Fitting a minibinder to a fungal NAD(P)-binding protein

An arginine stood almost at the start of the target chain, offering a positive charge beside a largely nonpolar surface of helices and an exposed strand. The target was an NAD(P)-binding protein from Trichosporonaceae, possibly just one domain of it, and the binder had 83 residues.

Target sequence: MRAHAVFIGLKHGLKAFLDSPSKGKGCSVIIISSVAGLQGVPLISPYTASKFAVRGLAAIASQEYGKFGIRVNAICPGFIETPFSMQHPELLDAMKEKASLQRLGSPKHIANAALFLASDAGDFCTGTTLKVDGGISNWY

Starting binder: DDDDDDDDVDDLPSEYFHGFTHDDPFDGLSLRVDAEEDDDGNKTYVAPFQVKVGGKPRNVIIIADYEDIFLLLRILLSLLLRR

All structures and outcomes here were computed, and no affinity was measured.

The binder's third strand paired with the target backbone at S28, I30 and I32. In the loop that followed, binder E67 formed a salt bridge with that arginine, target R2, and a binder helix then lay across target P107, A111 and L115. Each design was compared with its parent, the best sequence up to that point. All mutations were in the binder.

The first design combined V51A, R58K, I61A and L79I. V51 had touched target L115 and A118, R58 had paired with target D120 and D123, I61 had rested on target G13 and F17, and L79 on target A111 and L115. Predicted affinity was lower. K58 kept both salt bridges, but the other three residues each lost a nonpolar contact. Thinner packing probably mattered, though no single mutation could be blamed.

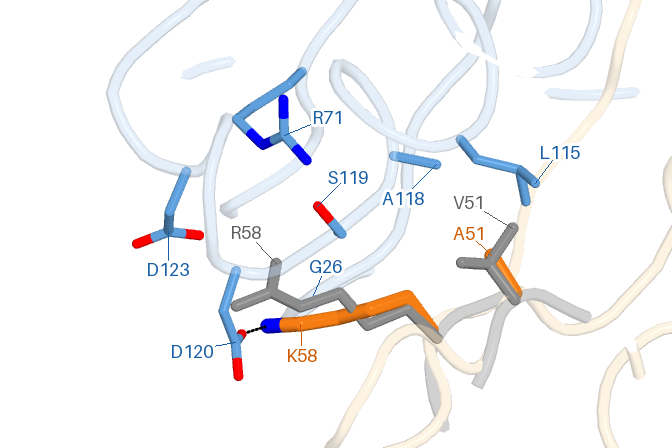
R58K and V51A near target L115, A118, D120 and D123, with old side chains gray, new ones orange and target residues blue. Throughout, dashed lines are the polar contacts of just the one model drawn; some don't hold up in repeat predictions, and the text doesn't count them.

Next came F17K and N42D. The binder's F17 had lain against target H12, G13 and A16, and N42 against target R2. Predicted affinity stayed about the same, and the parent was kept. K17 found no stable partner, while D42 hydrogen-bonded to the backbone of target M1 and R2. A loss and a gain may have cancelled, or neither mattered much.

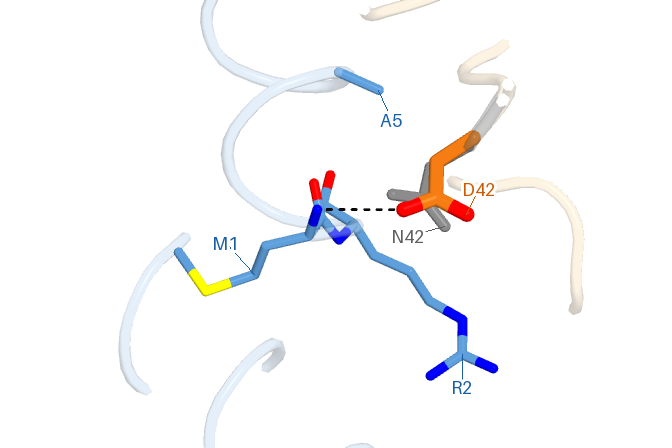
N42D with target M1, R2 and A5.

I61L and L71Y changed the residues touching target G13 and F17 and target P107, respectively. The pair was predicted to destabilize the complex. L61 added target V29 and Y71 added target T82 and P83, but the binder shifted and lost contacts elsewhere, including the hydrogen bond from its E36 to target H12. The new shapes may have fitted only at the expense of the rest of the interface.

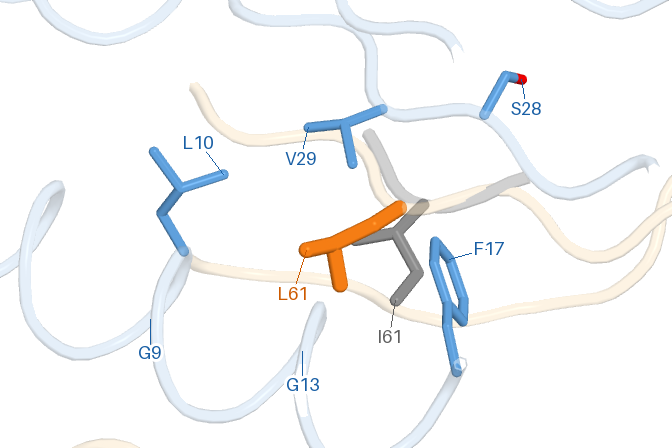
I61L among target G13, F17, S28 and V29.

Y66Q replaced a loop tyrosine that had no lasting contact with the target. It was expected to enhance affinity, and this design became the parent. Q66 only grazed target R2, so the contacts offered little explanation. A flexible polar side chain may simply have suited this acidic loop better than a ring.

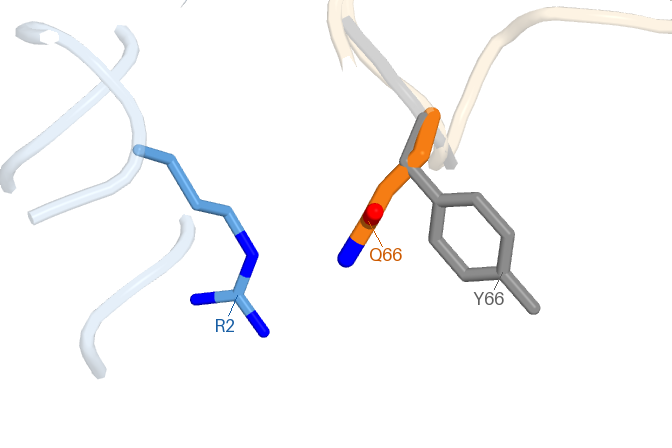
Y66Q beside target R2.

One position along, E67D shortened the acid that paired with target R2 and touched Y47. Predicted binding was essentially unchanged, so the parent stayed. D67 kept both partners, suggesting that either acid could reach the arginine.

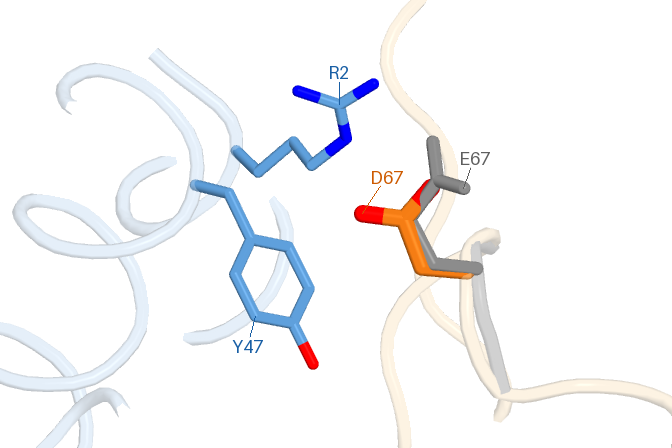
E67D with target R2 and Y47.

D38I and I62W were then made together. D38 had sat against target H4 and A5, and I62, within the paired strand, against target I32. Predicted affinity fell sharply. The binder could not be placed with confidence, leaving no new contacts to interpret. Tryptophan may have been too large for the strand interface, but losing the aspartate could also have contributed.

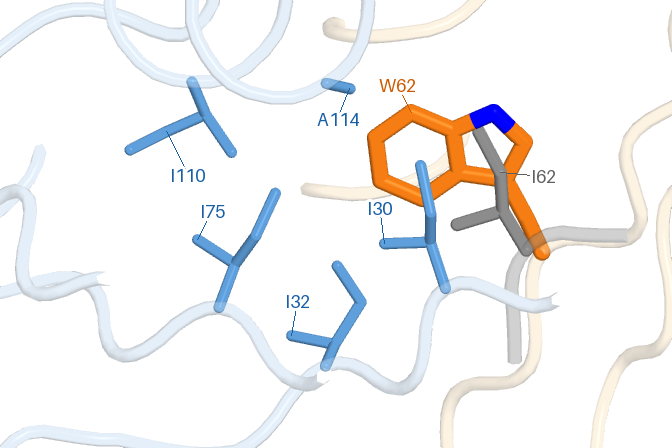
I62W with target I30, I32, I110 and A114.

The following design carried N59R and I75V. N59 had made a backbone hydrogen bond with target S28, and I75 had nestled against target I110 and A111. These mutations were predicted to weaken binding. R59 kept the backbone bond and reached target S22 and C27, whereas V75 lost I110 and met target P107 and K108. The binder moved, and its D38 left target H4 and A5. A shorter side chain may have seated the helix less well, although the arginine's effect could not be separated.

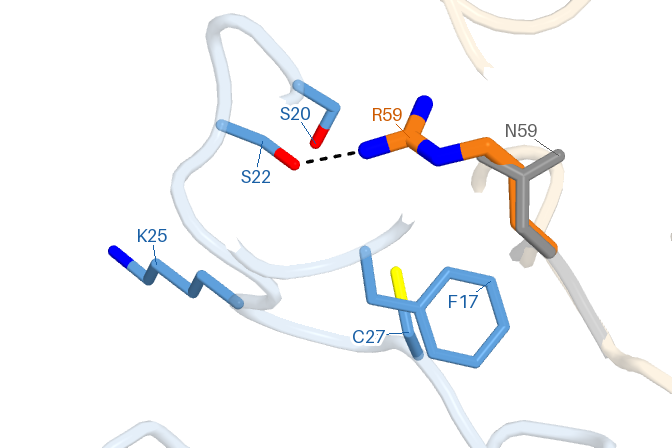
N59R near target S20, S22 and C27.

E37A and D38R removed two neighboring acids, the first just brushing target I8 and the second touching target H4 and A5. Predicted affinity decreased. Neither replacement held a contact. With R2 nearby, this end of the target plausibly suited a small acid better than a long, positive side chain.

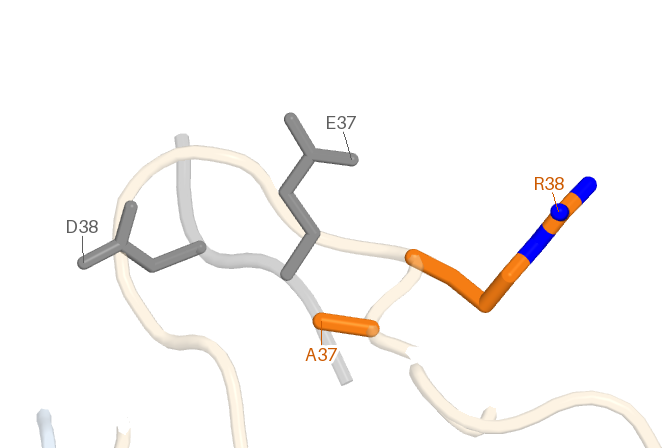
D38R and E37A, with the old binder laid onto the new pose and no target residue close enough to draw.

S78E lengthened a helix residue that had only skimmed target K108 and A111. There was no clear change in predicted affinity, and it was not kept. E78 packed against both residues and target P107, but formed no salt bridge with the lysine. Extra contact alone was apparently not enough.

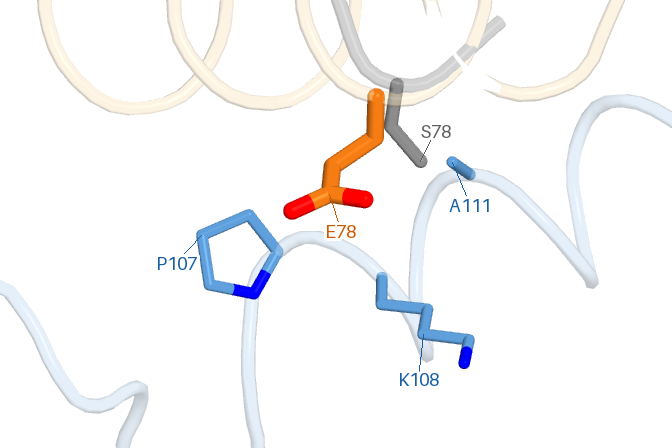
S78E with target P107, K108 and A111.

Another design brought together D11E, F17M, D38P and L71K. D11 had no regular partner, binder F17 had touched target H12 and A16, D38 target H4 and A5, and L71 target I80 and P107. The combination was predicted to destabilize the complex severely. None of the new residues maintained contact, the binder shifted, and E67 lost its salt bridge to target R2. Proline can disrupt a strand and lysine is a poor match for a nonpolar patch, so there were several possible causes.

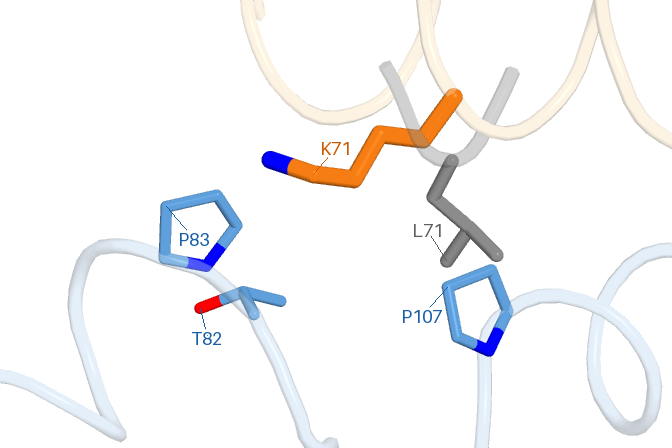
L71K near target T82, P83 and P107, with the old binder laid onto the new pose.

E36L and R74L each exchanged a charge for leucine. E36 had lain on target I8 and G9, and R74 on target P83 and P107. Predicted affinity was higher, and both were carried forward. L36 touched target I8 and H12, L74 touched target T82 and P107, and binder F70 gained contact with target F84. Neither old charge had been in a salt bridge with the target, so leucine probably covered these surfaces at a smaller cost in shedding water. The two contributions were not separated.

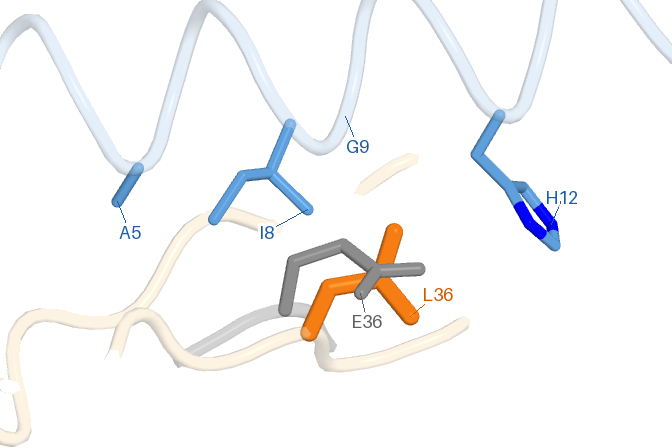
E36L with target A5, I8, G9 and H12.

On this parent, T44A and N59D were tried. T44 had touched target A5 and V6, while N59 had touched target F17 and bonded to the backbone of S28. Predicted affinity held roughly level, and the parent was retained. A44 kept both contacts, and D59 lost F17 but preserved the backbone bond, which likely mattered more than its side chain.

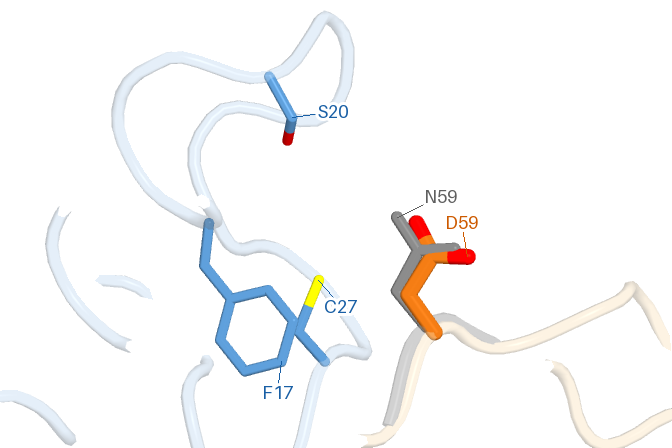
N59D near target F17, S20 and C27.

T44A and E67D returned alongside F70E and R82M. T44 had rested on target A5 and V6, E67 on target R2 and Y47, and F70 on target F84. R82 had hydrogen-bonded to target N112 and touched L115, but sat close to the like charge of target K108. This set was predicted to strengthen binding and became the parent. A44 and D67 kept their partners, E70 added target P83 and a hydrogen bond to the backbone of F84, and M82 packed against target K108 and A111. Binder Y16 also gained hydrogen bonds to target H12 and D19. Since T44A and E67D had appeared in neutral designs, the new backbone bond and the relief of charge repulsion were the likelier explanations.

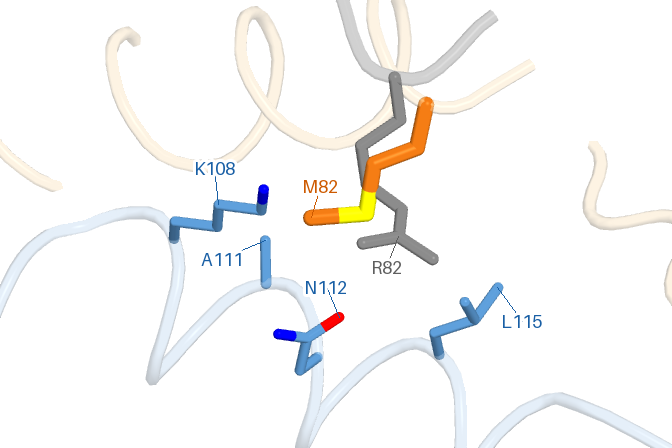
R82M with target K108, A111, N112 and L115.

L36Y, D38Q, L74P and L79F came next. L36 had touched target I8 and H12, D38 had hydrogen-bonded to target H4, L74 had covered target T82 and P107, and L79 target A111 and L115. They were expected to reduce affinity greatly. Y36, Q38 and F79 each kept their partners and added one, but P74 lost T82, and binder Y16 came away from target H12. Proline within the helix was a natural suspect because it lacks a backbone NH, though the larger rings could also have strained the fit.

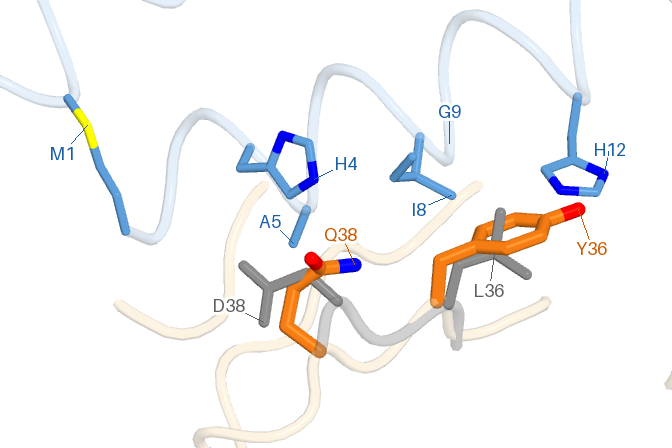
L36Y and D38Q near target H4, A5, I8, G9 and H12.

I61A was then tested alone, trimming the side chain that lay on target G13 and F17. Predicted affinity hardly moved, and the parent stood. A61 lost G13 but kept F17 and the backbone bonds to target S28 and I30. This suggested that the first design had suffered mainly from its other mutations, although its parent was different.

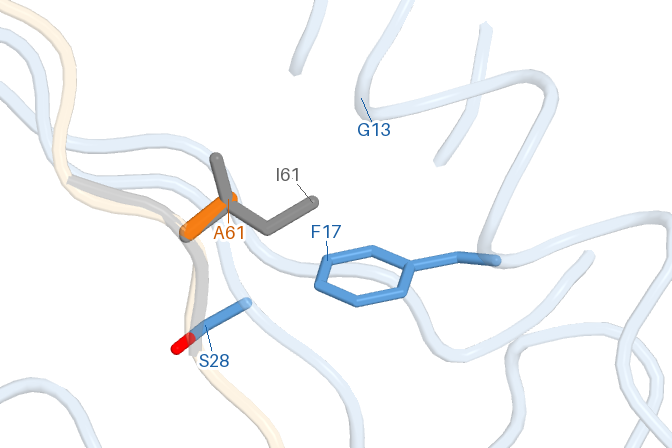
I61A with target G13, F17 and S28.

R58F and I63Y put aromatic rings into the paired strand. R58 had formed salt bridges with target D120 and D123 and bonded to the backbone of G26, while I63 had packed against target L10 and V29. Predicted affinity was far lower. F58 touched target A118, S119 and D120 but gave up those polar bonds. Y63 added target G9 and I31, while binder L12, P13 and Y16 lost interactions. Lost charge pairing, crowding by the tyrosine, or both could have been responsible.

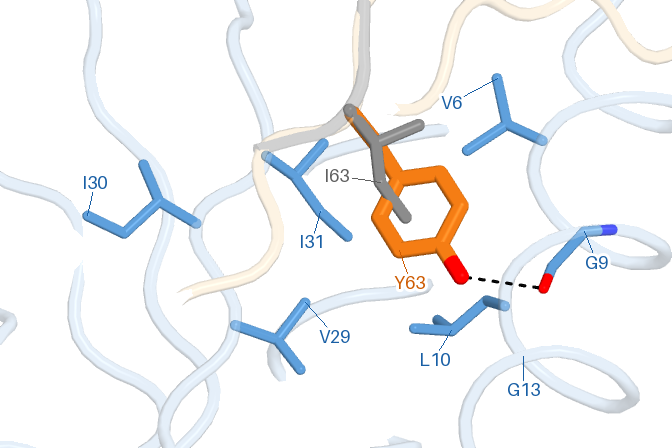
I63Y among target G9, L10, V29 and I31.

The best design overall carried E36L, T44A, Y66Q, E67D, F70E, R74L and R82M. Its interface was modelled with confidence, and its predicted affinity was far higher than that of the start.

Best binder: DDDDDDDDVDDLPSEYFHGFTHDDPFDGLSLRVDALEDDDGNKAYVAPFQVKVGGKPRNVIIIADQDDIELLLLILLSLLLMR

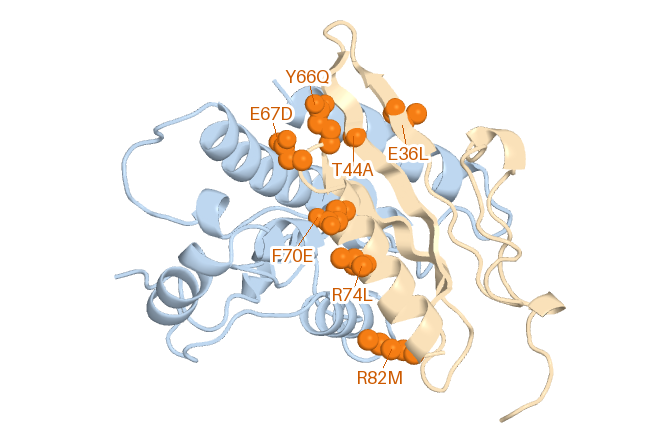
The final complex, with the target pale blue, the binder pale orange and side chains that differ from the start as orange spheres.

The predictions favored a binder that paired its residues 59, 61 and 63 with the backbone of target S28, I30 and I32, keeping isoleucine at 62 and 63 while tolerating alanine at 61. Around that strand they favored complementary charges: a positive residue at binder 58 for target D120 and D123, either acid at 67 for target R2, and aspartates at 65 and 68 for target K51. Binder positions 36, 51, 71, 74, 75, 79 and 82 suited aliphatic side chains or methionine, with glutamine at 66 and glutamate at 70. Every design that replaced D38 had lower predicted affinity, though it was never changed alone. With the same caution about combined mutations, the predictions argued against large rings in the paired strand, proline in a strand or helix, lysine at binder 71, and a positive charge facing target K108.